Student: How does a nanobody grip a surface where greasy isoleucines and a tryptophan lie beside charged lysine, arginine and aspartate? That is the problem at this site on a bacterial acetyltransferase.

The target sequence is: MISSSRSGLSPIKLGNNVMVAQNVQIIGGNHAFNRTDLPMMFQGEGKQGPIVIENDVWLGASCIILTGVTIGEGAIIAAGSVVTKSVEPYSIVGGNPAKLIKKRENE

The starting nanobody is: QVQLVESGGGLVQSGDSLRLSCTASGRISDFLAVGWYRQAPGKRRELVADIIINGRTHYADSVKGRFTISRDNTKDTVYLQMNSLKPEDTAVYYCNALTESGSEDYWGKGTQVTVSS

Structure prediction before any mutation:
């Protein structure tokens, strides 16, 4: 299951042959919270951008993909990861925040 | 806890073939990557070939066209077919499996491959 935390604001582009495991969350936007004089819900839009998941990507169970990242072709997102930055093609990343575990050469 | 057991190593002559096997005590389809590393005396351990969870394979440049990795998920076994062996392929070959979360690897004890000229 893929779910978004903001409806309609950040486009999500999925390439071909993307494998999505259980409970994957794709977070379309963040609230702005750099003003302490307003409740969080009334502060404007935070960081936004398209979420792009290229061809042949594997999204591991319970991983979370934040707004504005591109997950490059052939990348593997390990189970339980929180992806806060774009992932280079053919990389295996994991953890919270996700870090490079292994890099593969392009085919 | 998963155990990896290698077999199929030995002494062969240049140009010969060998097939290595690695059998896991758990399901190999659950790992992010399974494959083979090798370490020659005085050298760093290097990736030879692996199969990633999405089925894609990767080979070191030095073995492309000569070695083929495959797996049999019904037997939880990964194979390395090594053709046209050269003396520089002499090394201990280790099976490796990267866990689904990516937090740790499992390693076999290794199997010696020796290629004489």

Tutor: It has to cover nonpolar surface without burying charges that lack partners. The structures here are modeled, so every effect on binding is a prediction, not a measurement. Numbering runs sequentially along each chain rather than following an antibody scheme.

Student: The binder's Ile52, in CDR2, rests against target Ile76. Should I prioritize p.Ile52His when choosing which binders to make?

Tutor: No, deprioritize it; predicted binding falls far below that of the starting design. The variant has no reliable pose, so I can only infer that a rigid ring fits poorly there.

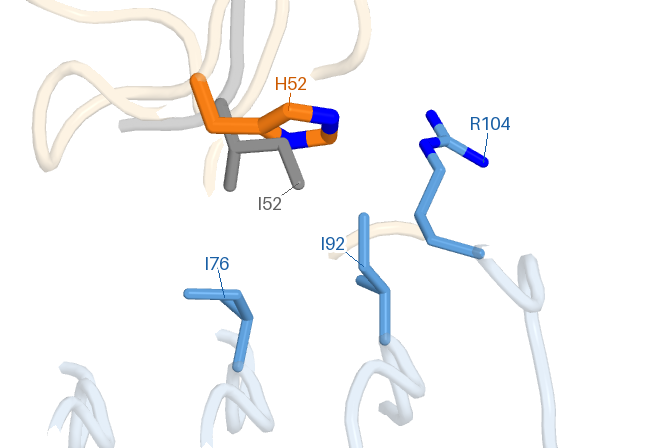
The p.Ile52His variant is laid onto the earlier pose near target Ile76, Ile92 and Arg104, with the old side chain gray, the new one orange and target residues blue. The close-ups each come from a single predicted structure, whose polar contacts are dashed; some don't hold up in repeat predictions, and the text doesn't count them.

Student: Binder Ser101, in CDR3, grazes target Ala78 and Ala79. Would you tag p.Ser101Met as better, worse or a tie?

Tutor: Worse, and by a wide predicted margin. Its placement is uncertain, but methionine may be too long for the space beside those alanines.

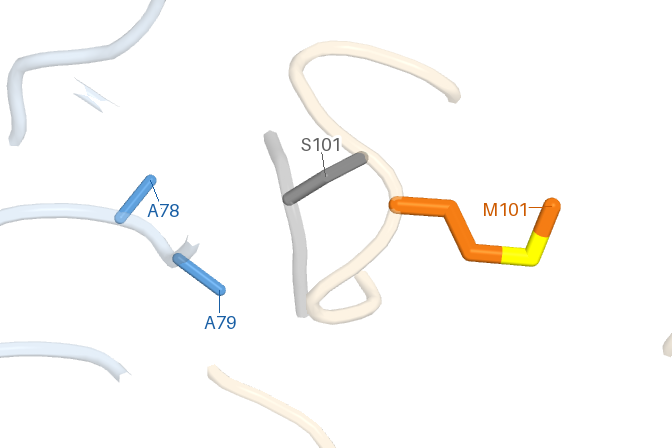
The p.Ser101Met variant is overlaid on the earlier pose beside target Ala78 and Ala79.

Student: Binder Glu100 lies against target Ala79, and their backbones share a hydrogen bond. Does p.Glu100Ala hold on more tightly?

Tutor: Seemingly not; its modeled grip loosens greatly, and no dependable pose emerges. Alanine could still make that backbone bond, so the glutamate side chain may matter for packing or loop shape.

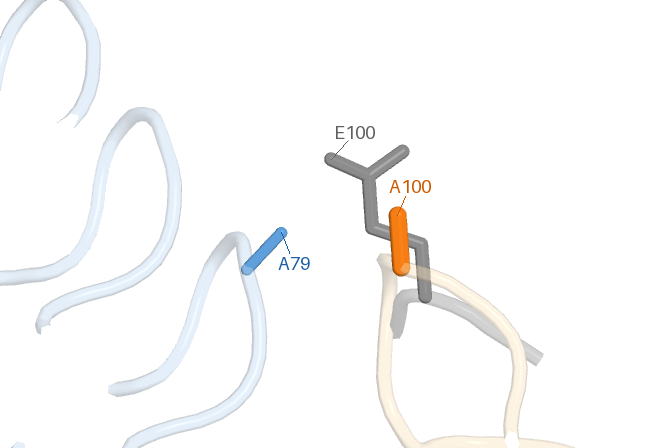
The p.Glu100Ala mutation is shown with target Ala79.

Student: Binder Leu98, also in CDR3, packs against target Ile101 and Lys102. If p.Leu98Gly were made, would binding suffer?

Tutor: Yes, it is predicted to suffer badly. The complex cannot be placed with confidence. Glycine presumably removes nonpolar packing and may loosen the loop.

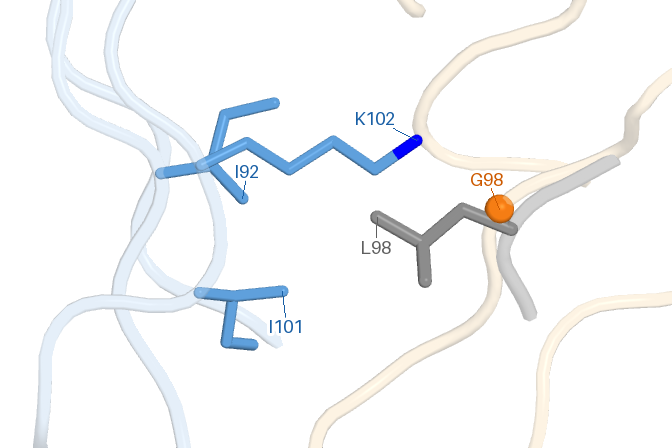
The p.Leu98Gly variant is overlaid on the earlier pose near target Ile92, Ile101 and Lys102.

Student: Back at binder Ser101, with its light touch on target Ala78 and Ala79, does p.Ser101Thr sacrifice binding strength?

Tutor: No, predicted strength improves greatly, and this variant becomes the current lead. Thr101 still only grazes those alanines, and binder Leu32 loses contact with target Ile76, so the contacts don't explain the gain. Perhaps a short, branched side chain steadies the loop without needing the room that methionine does.

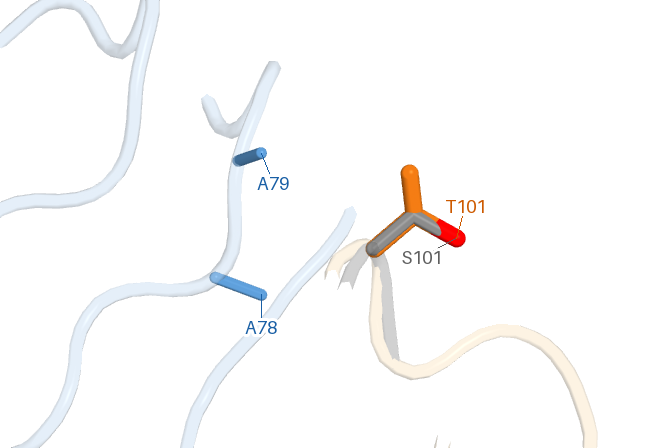
The p.Ser101Thr mutation is shown with target Ala78 and Ala79.

Student: In this lead, binder Ile52 meets target Ile76 and Ile92, while binder Asn54 touches Ile76 and hydrogen-bonds to the backbone of target Asp56. Binder Thr57 brushes target Glu107, and binder Leu98 covers target Ile101 and Lys102. Should I prioritize combining p.Ile52Glu, p.Asn54Phe, p.Thr57His and p.Leu98Thr?

Tutor: No; computed binding drops sharply, with no trustworthy pose. Making nonpolar contacts polar may be costly, but no single mutation can take the blame.

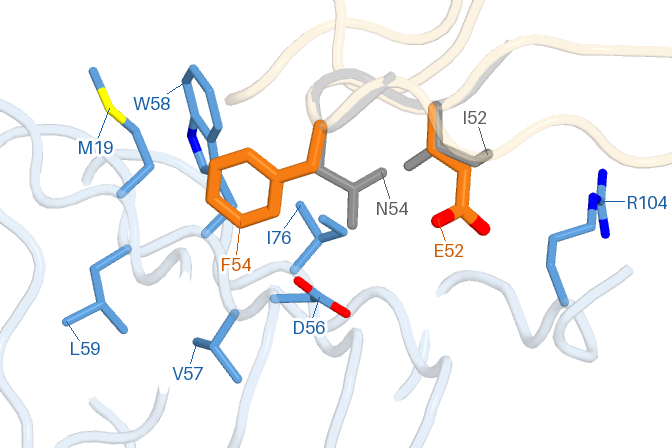
The p.Asn54Phe and p.Ile52Glu mutations are overlaid on the earlier pose near target Asp56, Trp58 and Ile76.

Student: Binder Ile52 and Asn54 start from those same contacts, binder Glu100 holds target Ala79, and binder Asp105 skims target Lys102. How would you tag p.Ile52Glu, p.Asn54Pro, p.Glu100Gln and p.Asp105Glu together?

Tutor: Much worse than the current lead, by prediction. With no credible pose and several simultaneous changes, the cause stays open.

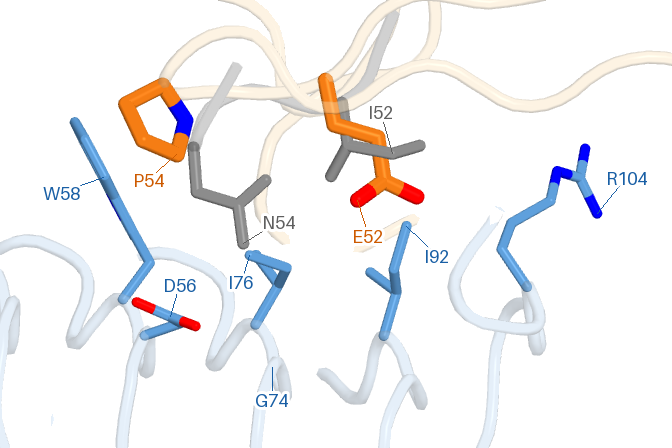
The p.Ile52Glu and p.Asn54Pro mutations are overlaid on the earlier pose near target Asp56, Trp58, Ile76 and Ile92.

Student: Binder Arg56 leans on target Tyr90, binder Thr57 and Tyr59 just reach target Glu107, and binder Asp105 skims target Lys102. Does a variant with p.Arg56Ser, p.Thr57Val, p.Tyr59Trp and p.Asp105Ser hold on more tightly?

Tutor: Seemingly not; its predicted grip is far looser and its position unresolved. Losing arginine's packing might contribute, though this variant doesn't isolate that.

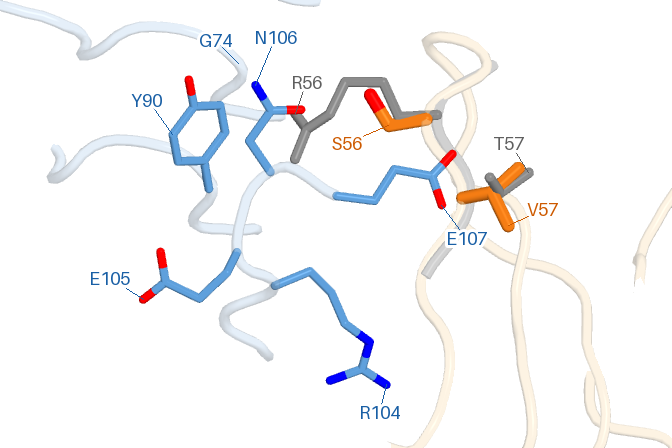
The p.Arg56Ser and p.Thr57Val mutations are overlaid on the earlier pose near target Tyr90, Arg104 and Glu107.

Student: Binder Leu32, in CDR1, sits on target Ala78. Would binding suffer with p.Leu32Val?

Tutor: Yes, a large loss is expected. No convincing pose results, but the shorter valine may fail to reach the target surface.

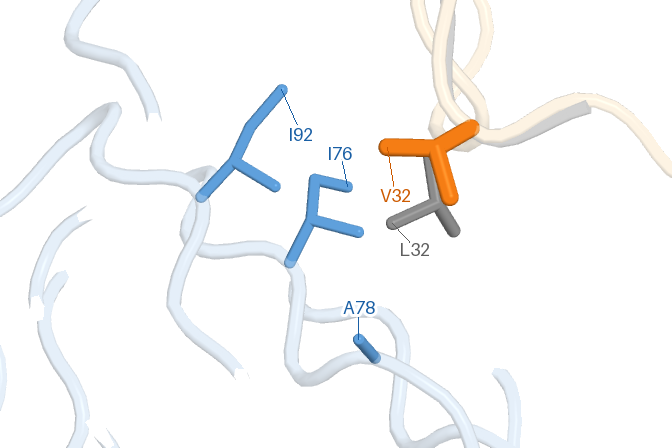
The p.Leu32Val variant is overlaid on the earlier pose near target Ile76, Ala78 and Ile92.

Student: Binder Asp50, in CDR2, forms a salt bridge with target Arg104. Does p.Asp50Glu sacrifice strength?

Tutor: No, predicted strength is roughly preserved. The longer Glu50 bridges to target Lys102 as well as Arg104, and packs against the latter. However, binder Tyr37 loses its hydrogen bond to that lysine and binder Leu98 its packing there. Gains and losses plausibly cancel, and the current lead keeps Asp50.

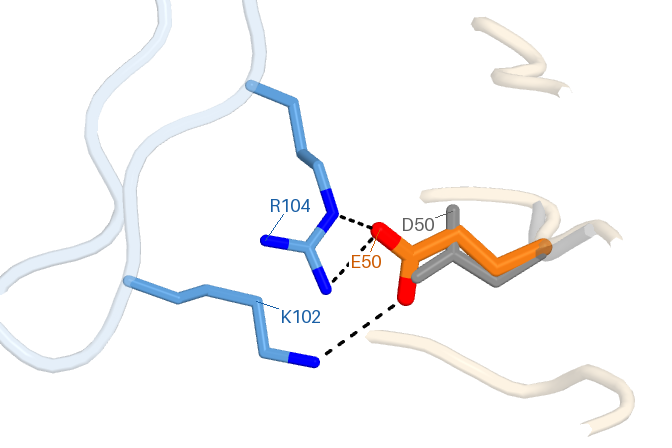
The p.Asp50Glu mutation is shown with target Lys102 and Arg104.

Student: Binder Ala33, in CDR1, makes no consistent contact with the target. Should p.Ala33Val be a priority?

Tutor: Yes; predicted binding rises, making this the current lead. Val33 reaches target Ile76 and Ile92, probably filling a nonpolar gap. The pose also shifts: binder Leu32 regains target Ile76, binder Asn54 meets target Trp58, and binder Leu47 gains a backbone hydrogen bond with target Asn106. In exchange, binder Tyr37, Ile52 and Ile53 lose their respective contacts with target Lys102, Ile92 and Ile76.

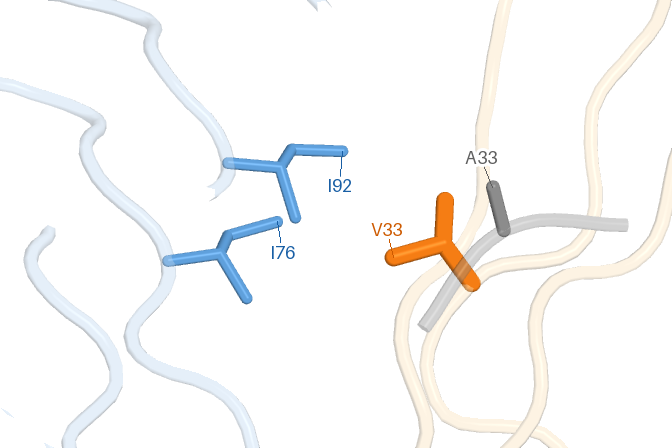
The p.Ala33Val mutation is shown with target Ile76 and Ile92.

Student: Now binder Leu32 touches target Ile76 and Ala78, and binder Ile52 touches target Trp58 and Ile76. Binder Ile53 also meets Trp58, and binder Leu98 meets target Ile101. Is combining p.Leu32Phe, p.Ile52Leu, p.Ile53Thr and p.Leu98Tyr better, worse or a tie?

Tutor: Far worse in the prediction, with no reliable placement. The new aromatic rings may crowd the interface, but their effects cannot be separated from the others.

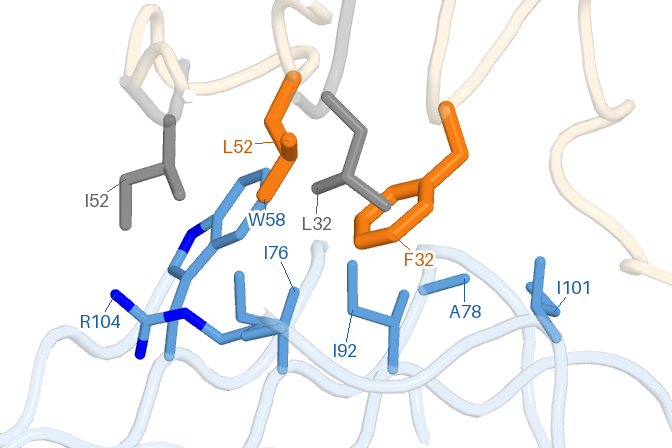
The p.Leu32Phe and p.Ile52Leu mutations are shown with target Trp58, Ile76, Ala78 and Ile92.

Student: Binder Val34 has no steady contact, binder Ile52 lies against target Trp58 and Ile76, binder Asn54 touches Trp58, and binder Asp105 now salt-bridges to target Lys102. Does a variant with p.Val34Ile, p.Ile52Asp, p.Asn54Pro and p.Asp105Glu hold on more tightly?

Tutor: Seemingly yes; modeled binding improves, and all four mutations enter the current lead. Ile34 still lacks steady contact, Asp52 only brushes the old partners, Pro54 packs against target Met19 and Trp58, and binder Glu105 keeps the salt bridge. Binder Tyr37 recovers its bond to target Lys102, while binder Arg56 gains packing on target Asp56 and a hydrogen bond to the backbone of target Val57. A reshaped CDR2 may be responsible, but no mutation earns individual credit. The same changes at 54 and 105 also occur in an earlier, much poorer variant, so context seems to matter.

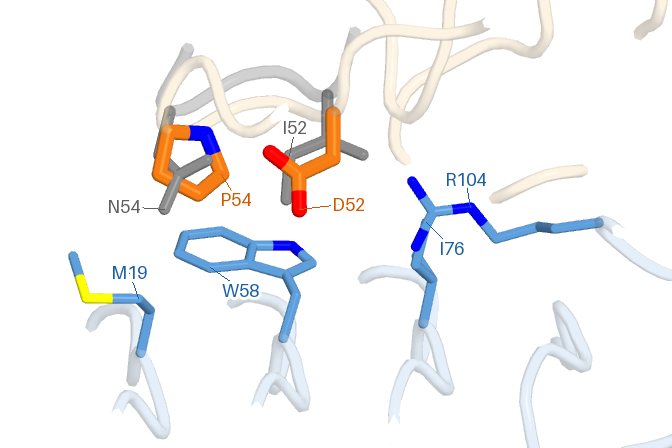
The p.Asn54Pro and p.Ile52Asp mutations are shown with target Met19, Trp58, Ile76 and Arg104.

Student: Binder Leu32 still contacts target Ile76 and Ala78. If p.Leu32Phe were made alone, would binding suffer?

Tutor: Yes, severely, according to the prediction. Phe32 keeps those partners and adds target Trp58 and Ile77, but binder Val33 loses target Ile92 and binder Leu98 loses target Lys102. The ring may gain its own contacts by prying other residues away.

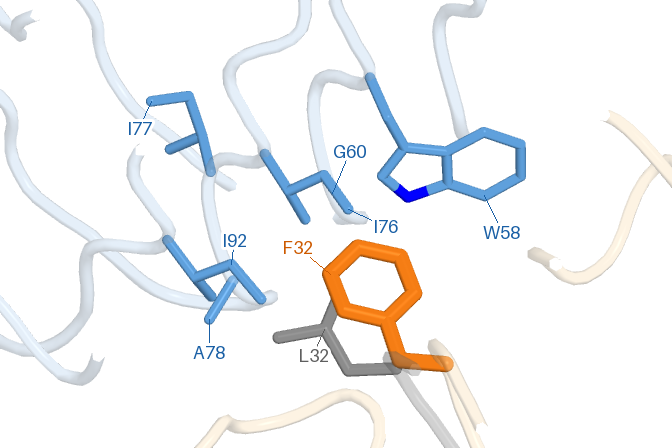
The p.Leu32Phe mutation is shown with target Trp58, Ile76, Ile77 and Ala78.

Student: Binder Arg56 now hydrogen-bonds to the target backbone at Asn17, Asp56 and Val57, and packs against target Met19 and Asp56. Does p.Arg56Ser sacrifice strength?

Tutor: Yes, predicted strength is sacrificed. Ser56 merely grazes target Arg104. It is probably too short to replace arginine's far-reaching hydrogen-bond donors.

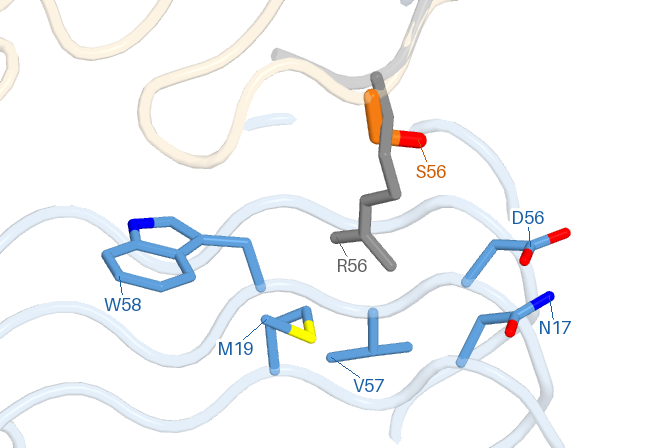
The p.Arg56Ser mutation is shown with target Asn17, Met19, Asp56 and Val57.

Student: Given those same backbone bonds and packing at binder Arg56, should I prioritize p.Arg56Leu?

Tutor: No, deprioritize it; computed binding falls steeply. Leu56 settles against target Arg104 and the pose moves. Binder Leu32 trades target Ile76 for Ile92, binder Asp50 gains a bridge to target Lys102, and binder Asp52 meets target Ile76. Binder Val33 and Leu47 lose their packing on target Ile92 and Arg104, respectively. Leucine's side chain cannot donate hydrogen bonds, so the loop probably loses an anchor.

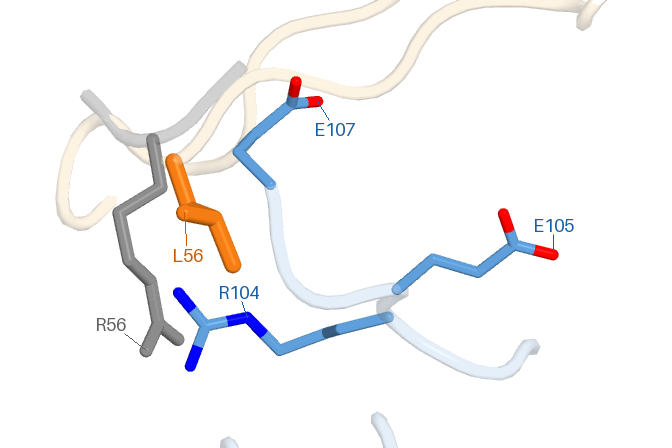
The p.Arg56Leu mutation is shown near target Arg104, Glu105 and Glu107, with the old binder laid onto the new pose.

Student: Binder Asp50 pairs with target Arg104, and binder Pro54 rests on target Met19 and Trp58. In CDR3, Asn96 hydrogen-bonds to target Lys102, and Gly102 skims target Ala78 and Ile101. What tag goes on p.Asp50Tyr, p.Pro54Glu, p.Asn96Ser and p.Gly102Glu together?

Tutor: Worse, with a large predicted loss and no dependable pose. Removing the salt bridge and putting charge beside nonpolar residues could both hurt, but their shares are unknown.

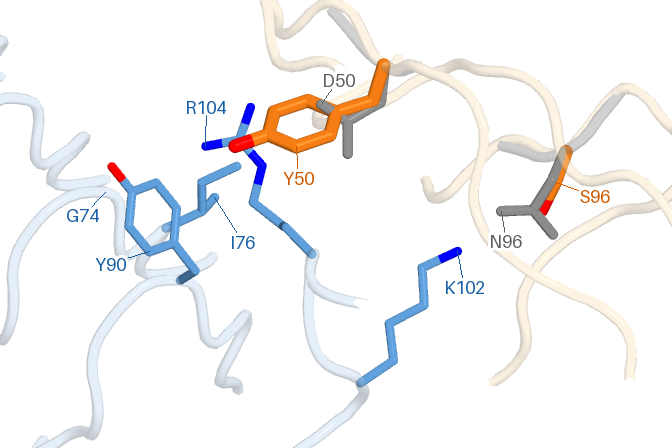
The p.Asp50Tyr and p.Asn96Ser mutations are overlaid on the earlier pose near target Tyr90, Lys102 and Arg104.

Student: Binder Leu98 now nestles against target Ile92, Ile101 and Lys102. Does p.Leu98Ala hold on more tightly?

Tutor: Seemingly not; its expected grip is much weaker, and its placement is unclear. Like glycine, alanine probably leaves that nonpolar patch uncovered.

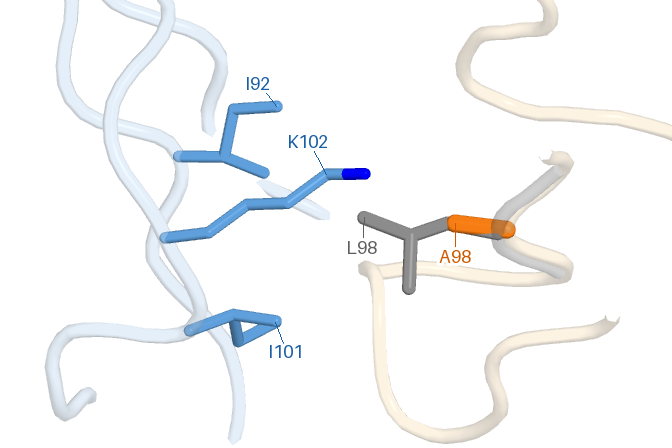
The p.Leu98Ala variant is overlaid on the earlier pose near target Ile92, Ile101 and Lys102.

Student: Binder Ile53, in CDR2, lies against target Trp58. Would binding suffer with p.Ile53Phe?

Tutor: No, it is predicted to hold about steady. Phe53 contacts the same tryptophan, suggesting that either nonpolar side chain serves. The current lead keeps Ile53.

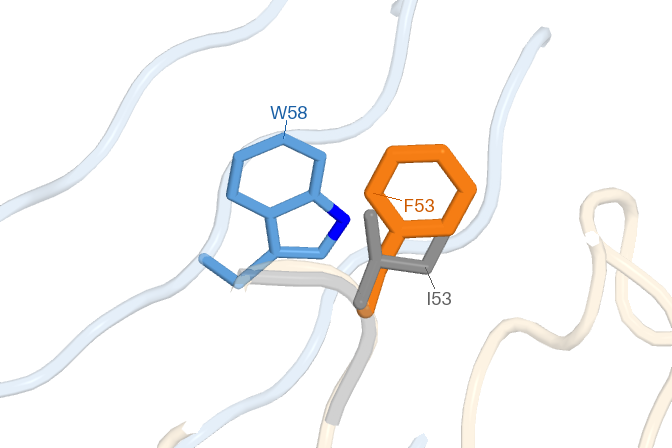
The p.Ile53Phe mutation is shown with target Trp58.

Student: Which design comes out best overall?

Tutor: The one carrying p.Ala33Val, p.Val34Ile, p.Ile52Asp, p.Asn54Pro, p.Ser101Thr and p.Asp105Glu. It is predicted to bind far better than the starting nanobody, with a confidently modeled interface.

Its sequence is: QVQLVESGGGLVQSGDSLRLSCTASGRISDFLVIGWYRQAPGKRRELVADIDIPGRTHYADSVKGRFTISRDNTKDTVYLQMNSLKPEDTAVYYCNALTETGSEEYWGKGTQVTVSS

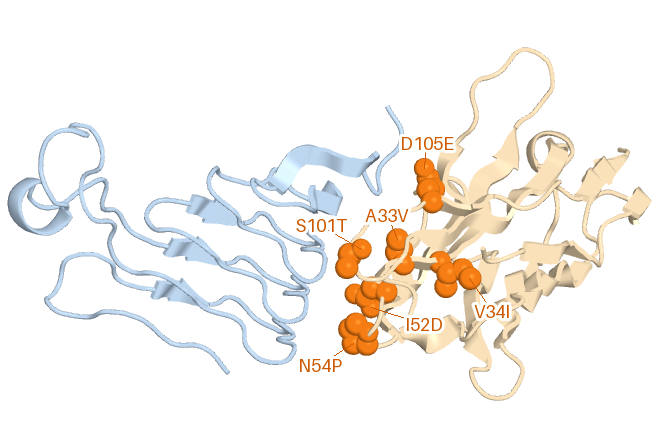
The whole final complex shows the target in pale blue and the binder in pale orange, with side chains that differ from the start as orange spheres.

Student: So what does this target want from a binder?

Tutor: The predictions favor closely fitted nonpolar side chains over target Ile76, Ala78, Ile92 and Ile101: leucine at binder positions 32 and 98, and valine at 33. Binder Ile53 and Pro54 cover target Trp58, with phenylalanine tolerated at 53, although proline is supported only as part of a combination.

Around that patch, they favor binder Arg56 for reaching the target backbone and an acid at 50 for target Arg104. Binder Leu47 and His58 also meet that arginine, while binder Tyr37, Asn96 and Glu105 partner target Lys102, though none of these is tested alone. Beside target Ala79, they favor binder Glu100 and Thr101.

They argue against shrinking binder Leu98, making Leu32 smaller or aromatic, and replacing Arg56 with serine or leucine. Histidine at 52, alanine at 100 and methionine at 101 are also disfavored. Extra contacts at one position seem worthwhile only when the interface as a whole still fits.